# A nanobody against formamidopyrimidine-DNA glycosylase

The target is formamidopyrimidine-DNA glycosylase from Gammaproteobacteria.

Target sequence: MPELPEVETSRRGIEPHLVGATILHAVVRNGRLRWPVSEEIYRLSDQPVLSVQRRAKYLLLELPEGWIIIHLGMSGSLRILPEELPPEKHDHVDLVMSNGKVLRYTDPRRFGAWLWTKELEGHMC

Starting nanobody, numbered sequentially along the chain: QLQLVESGGGLVQAGGSMRLSCAASRNIRYYLMGWHRQAPGKQRELVAKIFLDITFYADSVKGRFTISRDNTKNTVYLQMNSLKVEDTAVYYCAAGEDLDRFDYWGQGTQVTVSS

The two are predicted to dock like this:
């Protein structure tokens, strides 16, 4: 289960692969999570990742147009994978990156969240 | 320890409007905030929730109820329009430090919708 230390491990693991790369688009295979996937996620296009931050159990991807907020819930995980690796049953969201990789969200219970906000008060400290 | 106090409930005719307020004892900016309700003999149910500027509504209230917040006043609101007799319940303000549960609860305010 992703508790606070595990969320920080995820942040550290994904950050080197995302910062400096561009999100080309997202693939949302199942948007019916506990919180419905935000409409802005479906419409992501050519957004460089400026930072990968964490506050509590929230992972925060900073983009020029706003922030992606990811919560892993009870069973969610994030992996950096080669783009050509086919998704499996519980792989609900991919961010397709300019560096030939995807950020893949897996969640058998679908208790996580993929949210969007234009305004996040400063950097999370 | 976060304390929540609801106000604004009372008696209203069907088709009318009412605004509930929830005053929090500390800054609520990064809390999950929500409104639940419990009618007599029924289980407590989620009505609406808000995190930052992101909202969610139960199907039974979509288009009629609006949740909002004012972080400068540490207050969450529920604007209820087009009220129905079925909306009669005790309404509870709730807060959570995580997106998947509510840890803090108010004592509730009664809303009675008469025909």
């Amino acid at each position: 289960m992703p508790e606070l230390p595990e969320v920080e491990t995820s942040r550290r693991g994904i950050e080197p692969h995302l910062v400096g790369a561009t999100i080309l688009h997202a693939v949302v295979r199942n948007g019916r999570l506990r919180w419905p996937v935000s409409e802005e996620i479906y419409r992501l296009s050519d957004q460089p990742v400026l930072s990968v931050q964490r506050r509590a159990k929230y992972l925060l991807l900073e983009l020029p147009e706003g922030w992606i907020i990811i919560h892993l819930g009870m069973s969610g995980s994030l992996r950096i994978l080669p783009e050509e690796l086919p998704p499996e049953k519980h792989d609900h969201v991919d961010l397709v990156m300019s560096n030939g990789k995807v950020l893949r969200y897996t969640d058998p219970r679908r208790f996580g969240a993929w949210l969007w906000t234009k305004e996040l008060e400063g950097h999370m400290c | 320890q976060l304390q929540l106090v609801e106000s604004g409930g009372g008696l209203v005719q069907a088709g009318g409007s009412m605004r509930l307020s929830c005053a929090a004892s500390r800054n609520i900016r990064y809390y999950l905030m929500g409104w639940h309700r419990q009618a007599p003999g029924k289980q407590r149910e989620l009505v609406a929730k808000i995190f930052l500027d992101i909202t969610f509504y139960a199907d039974s209230v979509k288009g009629r109820f609006t949740i909002s917040r004012d972080n400068t006043k540490n207050t969450v609101y529920l604007q209820m329009n087009s009220l129905k007799v079925e909306d009669t319940a005790v309404y509870y303000c709730a807060a959570g430090e995580d997106l998947d549960r509510f840890d803090y609860w108010g004592q509730g305010t009664q809303v009675t919708v008469s025909s």

All structures and binding outcomes here come from a model, and none has been measured.

## Polar contacts at target K57 and T117

What does D53→R + D98→F do to the nanobody, whose D53 hydrogen-bonds to target T117 and whose D98 forms a salt bridge with target K57?

The variant comes out behind the starting design in the prediction and cannot be placed reliably on the target. Losing the acid beside a lysine is a plausible cost, but either mutation could be responsible.

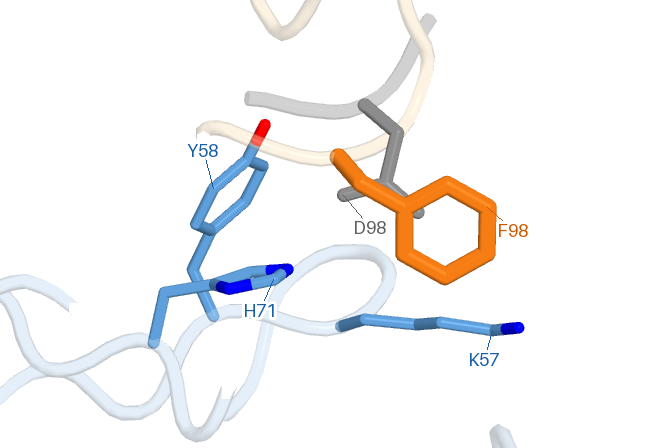
D98→F, with the old side chain in gray, the new one in orange, and target K57, Y58 and H71 in blue. Each close-up shows one of several predicted models, with close polar atoms joined by dashes; a bond that most other predictions lack is treated as absent in the text.

What about D98→E alone, which lengthens the acid paired with target K57?

Predicted binding is essentially unchanged, so D98 stays. Glutamate keeps the salt bridge and adds a hydrogen bond to target H71, to no evident benefit.

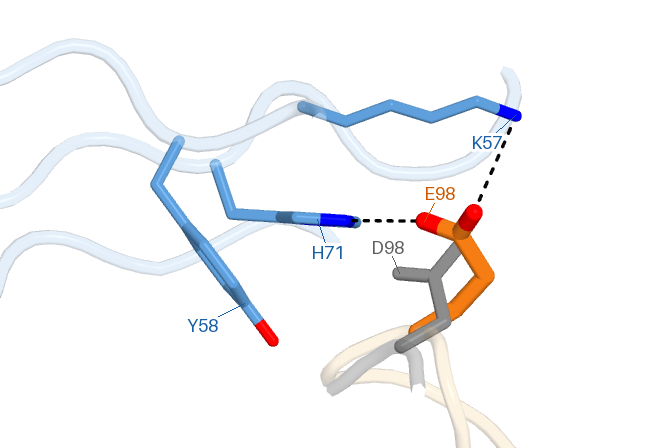
D98→E beside target K57, Y58 and H71.

## The surface around target W35, Y58 and L115

Does I54→V matter, given that the isoleucine rests against target W35 and L115?

It is predicted to be tolerated, without a gain, and the starting design stands. Valine touches the same residues, which suggests that isoleucine's extra carbon contributes little.

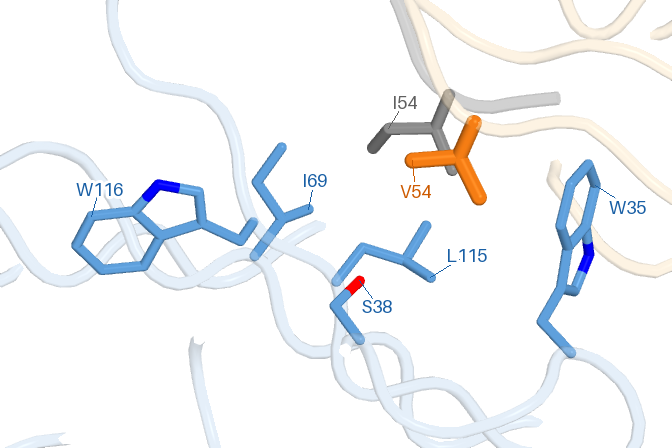
I54→V near target W35, S38 and L115.

How does Y30→W + I54→W fare, when Y30 lies against target R55 and M124, and I54 against target W35 and L115?

The pair comes out about level in the prediction and is not kept. W30 meets target R55, Y58, L60 and L120. W54 retains the old contacts, reaches target S38 and hydrogen-bonds to the backbone of target W116. Touching more of the target does not necessarily improve a design.

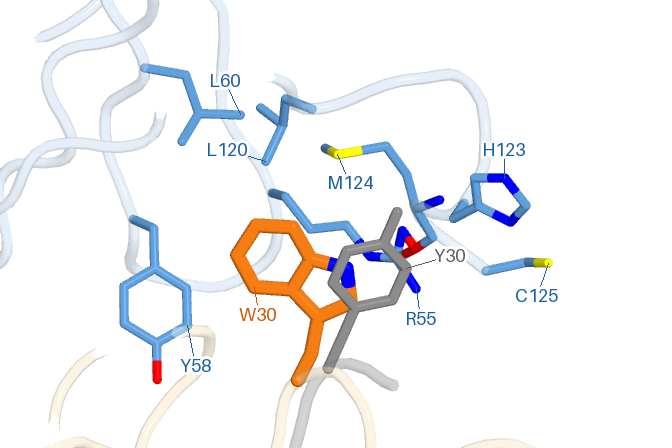
Y30→W among target R55, Y58, L60, L120 and M124.

What follows from Y31→P, at a CDR1 position with no consistent target contact?

Predicted binding is improved, and this becomes the best design so far. Proline makes no steady contact either, but other residues adjust. Binder L52 now touches target M124, binder E97 gains a backbone hydrogen bond to target Y58, and binder D100 trades its backbone hydrogen bond to target R34 for packing. Proline restricts the backbone, so it may help indirectly by shaping the loops.

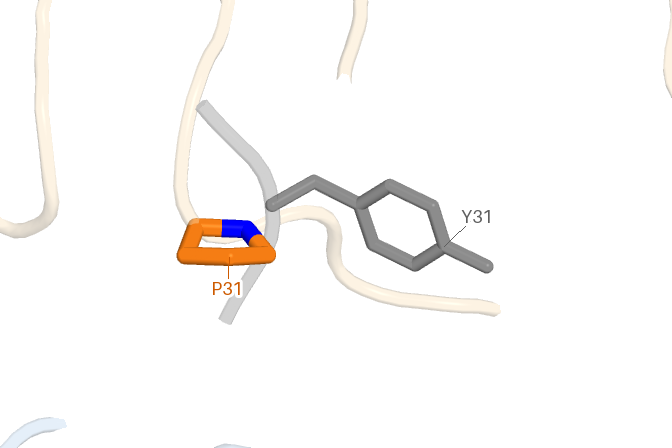
Y31→P, with no target residue close enough to be drawn.

What does F51→V do, removing a ring that sits against target W35, Y58 and L115?

The variant is expected to be a weaker binder and is dropped. The model finds no convincing placement for it. Valine is hydrophobic but probably too short to span these side chains.

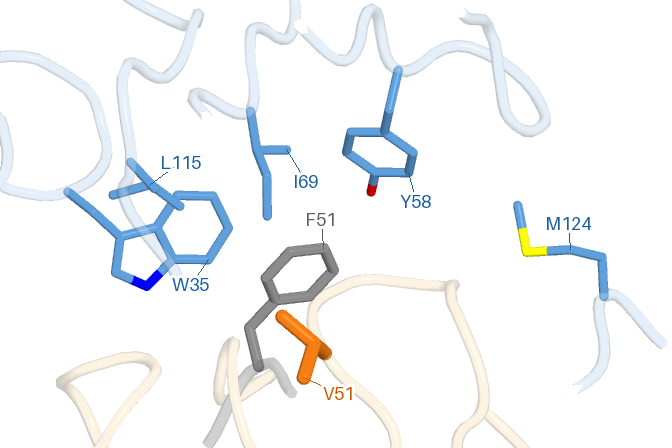
F51→V facing target W35, Y58, I69 and L115.

And I50→F + L99→Y? I50 only grazes target W35, while L99 nestles against target W35, Y58, H71 and A113 and makes backbone hydrogen bonds to that tryptophan and tyrosine.

Predicted binding is sharply reduced, with no dependable complex, and neither mutation is kept. Tyrosine may crowd the space that leucine fills, though a bulkier residue 50 could also disturb the nanobody itself.

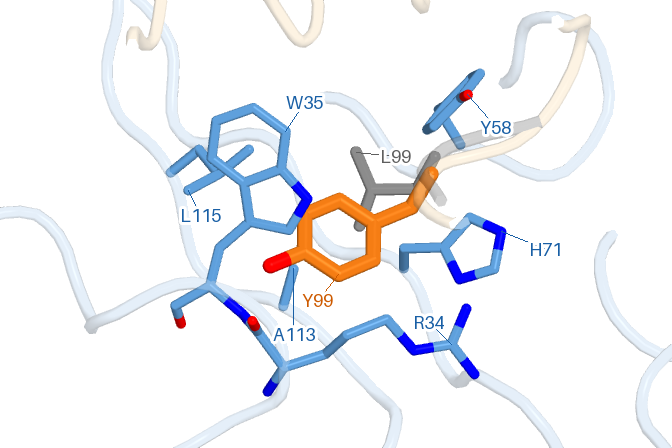
L99→Y, with the variant laid onto the earlier design's pose, near target W35, Y58, H71 and A113.

How does F51→H compare, putting a different ring against target W35, Y58 and L115?

It is far inferior by the score, so F51 stays. The binding arrangement is again uncertain. Histidine is smaller and more polar, and together with the valine result this suggests that the site needs both size and hydrophobicity.

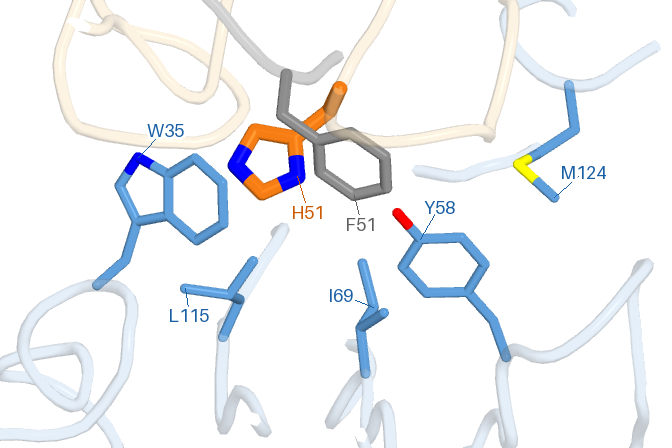
F51→H amid target W35, Y58, I69 and L115.

What happens with L52→Y, where the leucine leans on target M124?

The variant comes out ahead in the prediction, and Y52 joins P31 in the best design so far. The tyrosine hydrogen-bonds to target Y58 and lies against target Y58, I69, T117, L120 and H123. A ring with a polar tip appears well suited to this mixed surface.

Elsewhere, binder R29 and D98 gain hydrogen bonds to the target backbone at M124 and K57 respectively, and binder D100 meets target W35. Binder L32 loses touch with that tryptophan, and binder E97 loses its bond to target Y58.

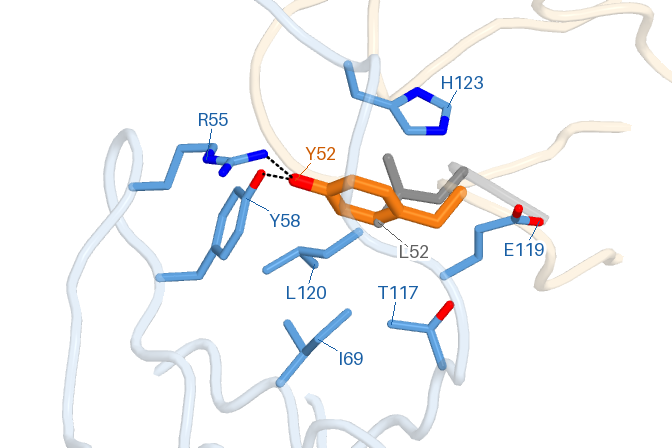
L52→Y surrounded by target Y58, I69, T117, L120 and H123.

What is the effect of F56→Y, adding a hydroxyl to the ring that touches target W35 and P36?

Predicted binding is about the same, and F56 is retained. Tyrosine makes the same contacts, so the ring seems to do the work.

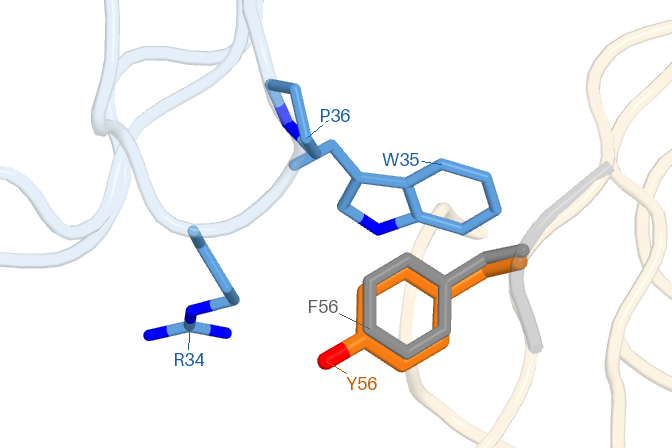
F56→Y next to target R34, W35 and P36.

## CDR3 and its neighbors, facing target H71 and K57

How does E97→S + L99→Y turn out, with E97 now against target M124 and L99 against target W35 and H71?

The pair is predicted to be very damaging and is discarded, with no trustworthy structure to inspect. Both variants containing Y99 fall far behind, which casts suspicion on the tyrosine, although neither tests it alone.

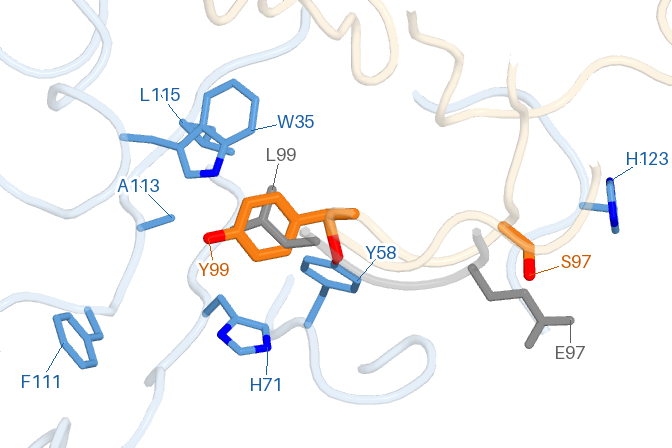
E97→S + L99→Y near target W35, Y58, H71 and H123.

What about I54→V + L99→T, shrinking one side chain that touches target W35 and L115 and another that touches target W35 and H71?

This variant is expected to be a stronger binder, and both mutations carry forward. V54 keeps its partners, while T99 rests only on target H71. Binder L32 regains target W35, and binder D53 hydrogen-bonds to the backbone of target K118. Binder R29 loses its backbone bond with target M124, and binder D100 loses a salt bridge with target R34.

Since I54→V alone was neutral, threonine is the likelier source of the gain, perhaps because a small polar group suits the histidine. That earlier test used a different background, however.

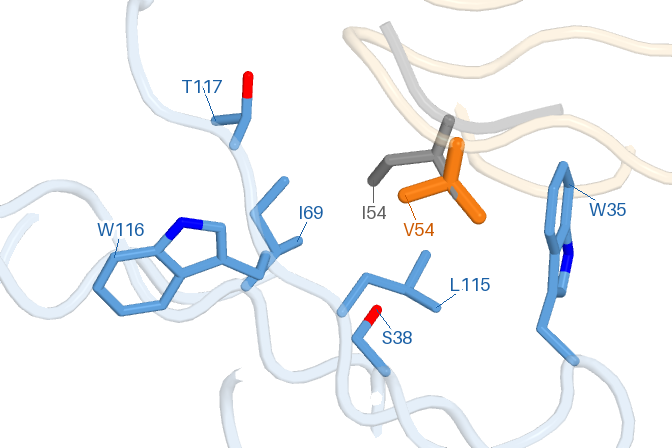
I54→V beside target W35, L115 and T117.

Where does K49→Y + T99→R lead, when K49 lies along target W35 and T99 against target H71?

It comes out far behind in the prediction and is set aside. The nanobody shifts on the target: Y49 only brushes target W35, and R99 lies against that tryptophan, close to the positive target R34. Binder L32 parts from target W35, and binder F51 from target I69. Charge repulsion and bulk at 99 are plausible causes, but losing K49 may matter too.

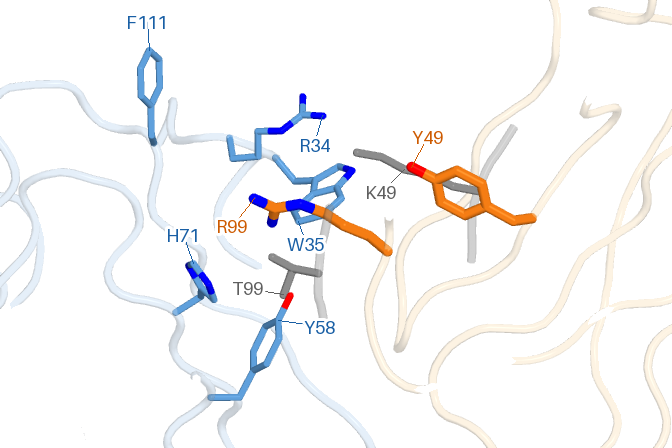
K49→Y + T99→R around target R34, W35 and H71.

What does I28→R + R101→E bring, given that I28 scarcely reaches target C125 and R101 sits near the similarly charged target K57?

The pair is predicted to be advantageous and enters the best design so far. R28 settles against target C125, and E101 forms a salt bridge with target K57. Binder D98 now fits against target A56, K57 and Y58, while binder D53 loses its bond to target K118. Turning repulsion into attraction is an appealing explanation, though the two mutations' shares cannot be separated.

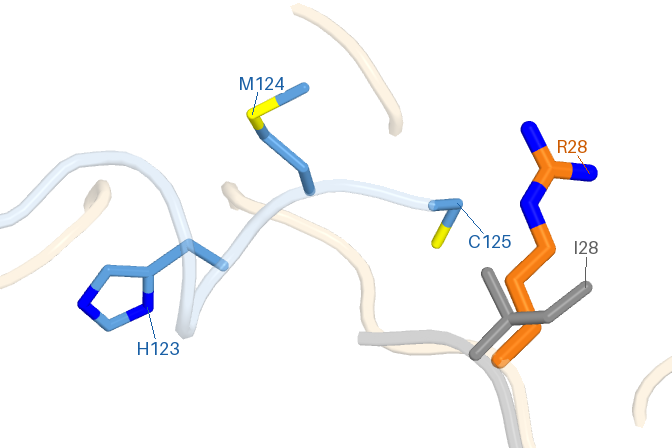
I28→R near target H123, M124 and C125.

## The target's C-terminal stretch and W35 loop

What comes of Y52→T, replacing a tyrosine that hydrogen-bonds to target R55 and Y58 and also contacts target I69, T117, L120 and H123?

Predicted binding is greatly reduced, so Y52 stays. Threonine touches only target M124. Binder E97, D98 and T99 gain backbone hydrogen bonds, but binder R28 loses target C125, and D98 loses target A56 and its bond to the backbone of target K57. A hydroxyl apparently cannot substitute without the ring's reach and surface.

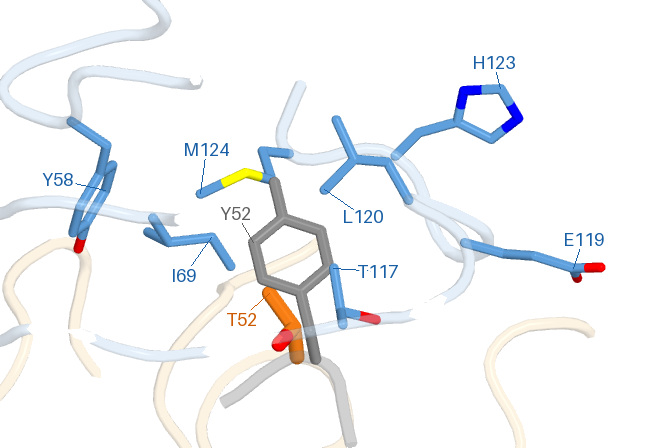
Y52→T among target Y58, I69, L120, H123 and M124.

How does R29→L + V54→L do, with R29 skimming target G122 through C125 and V54 touching target W35 and L115?

It is much inferior by the score and is not adopted. L29 remains peripheral, and L54 keeps valine's partners. Binder L32 and F56 lose target W35, and binder D53 loses its bond to target T117. Those losses may outweigh new links from binder N71 to target G122 and from binder D100 to target R34. The mutated residues' own contacts do not explain the drop.

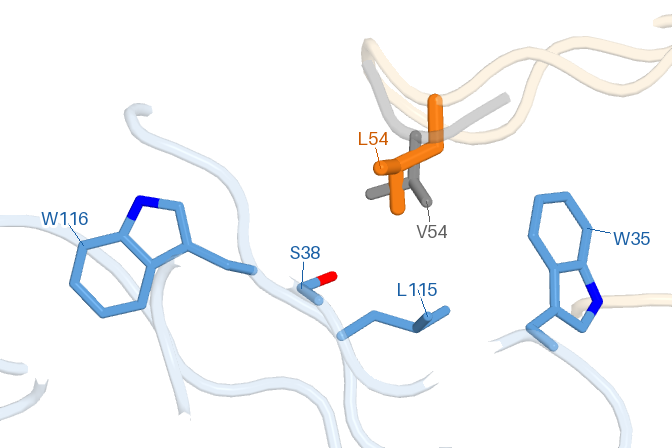
V54→L beside target W35, S38, L115 and W116.

Does length matter in D100→E, where the aspartate lies against target R34 and W35 and hydrogen-bonds to the tryptophan?

The mutation is predicted to be damaging, and D100 remains. Glutamate keeps the hydrogen bond and the arginine contact but no longer packs against target W35. Binder T99 gains a backbone bond to that tryptophan, while binder D98 loses its packing with target A56 and Y58. The longer side chain probably unsettles the fit of CDR3.

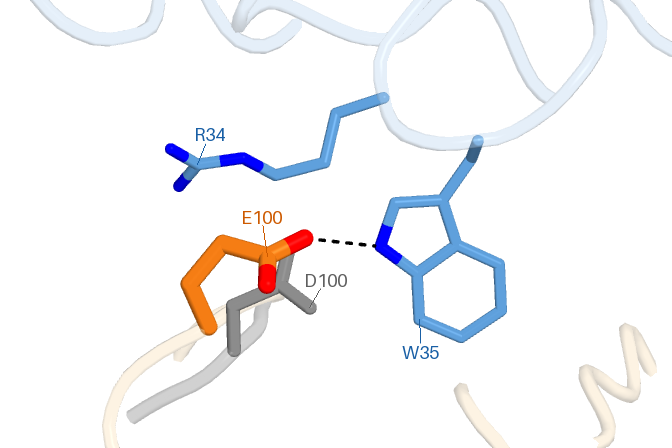
D100→E alongside target R34 and W35.

What results from V54→F + F56→L, when V54 contacts target W35 and L115, and F56 covers target W35 and P36?

The variant is expected to be a much weaker binder and is dropped. F54 adds target S38 and W116, but L56 misses target P36. Binder D53 loses its bond to target T117 and approaches the like-charged target E121, while binder R28 and L32 also lose contacts. Bulk at 54 alone is a doubtful explanation, since tryptophan was tolerated there in an earlier pair. Losing the ring at 56 may contribute.

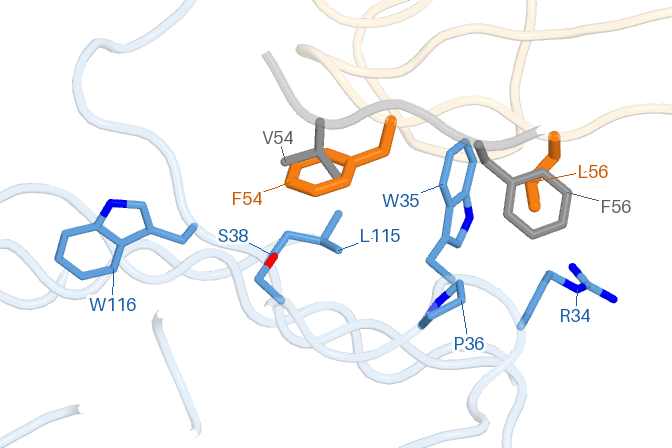
V54→F + F56→L near target W35, P36, S38, L115 and W116.

What does D53→N change, neutralizing a residue that touches and hydrogen-bonds to target T117?

Predicted binding is essentially unchanged, so D53 stays. Asparagine keeps the hydrogen bond, suggesting that the charge is dispensable, although binder R28 slips off target C125.

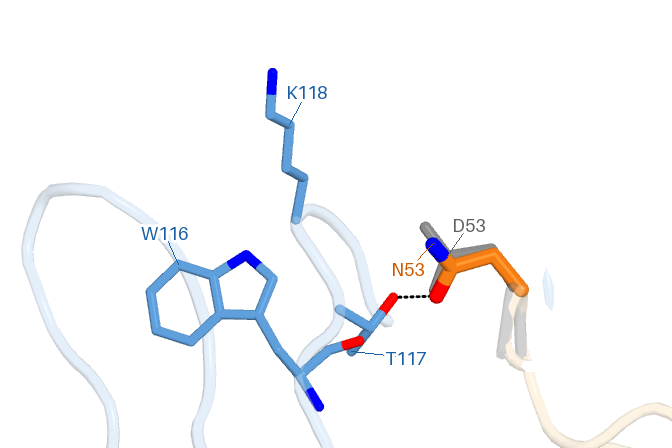
D53→N beside target W116, T117 and K118.

## The whole interface

The best design overall carries I28→R + Y31→P + L52→Y + I54→V + L99→T + R101→E. It comes out far ahead of the start in the prediction, with a confidently modelled interface.

Final sequence: QLQLVESGGGLVQAGGSMRLSCAASRNRRYPLMGWHRQAPGKQRELVAKIFYDVTFYADSVKGRFTISRDNTKNTVYLQMNSLKVEDTAVYYCAAGEDTDEFDYWGQGTQVTVSS

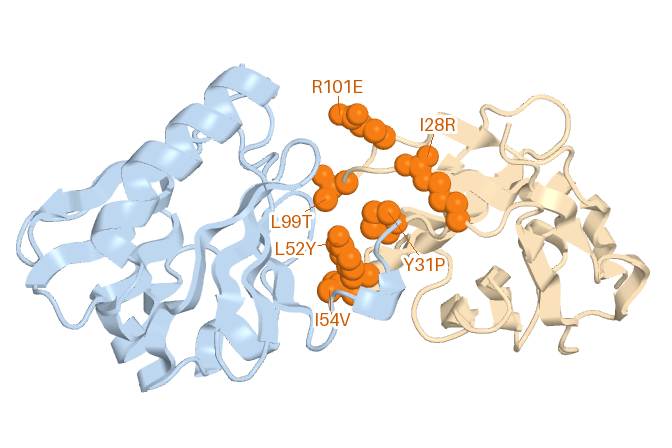
The final complex, with the target in pale blue, the binder in pale orange and the side chains that differ from the start as orange spheres.

The predictions favor an aromatic CDR2: phenylalanine at 51 against target W35, Y58, I69 and L115, tyrosine at 52 bonding to target R55 and Y58, and either ring at 56 over target W35 and P36. Valine suffices at 54, and either aspartate or asparagine at 53 can bond to target T117. In CDR1, proline at 31 helps, apparently indirectly.

In CDR3 they favor an acid at 98, a compact residue such as threonine at 99 beside target H71, and aspartate at 100 against target R34 and W35. Glutamate at 101, opposite target K57, is favored in combination with arginine at 28.

They disfavor smaller residues at binder positions 51 and 52 and a longer acid at 100. On evidence from paired mutations only, they also argue against tyrosine or arginine at 99, against replacing both acids at 53 and 98, and against changes that pull binder L32 off target W35 while breaking the bond from binder D53 to target T117.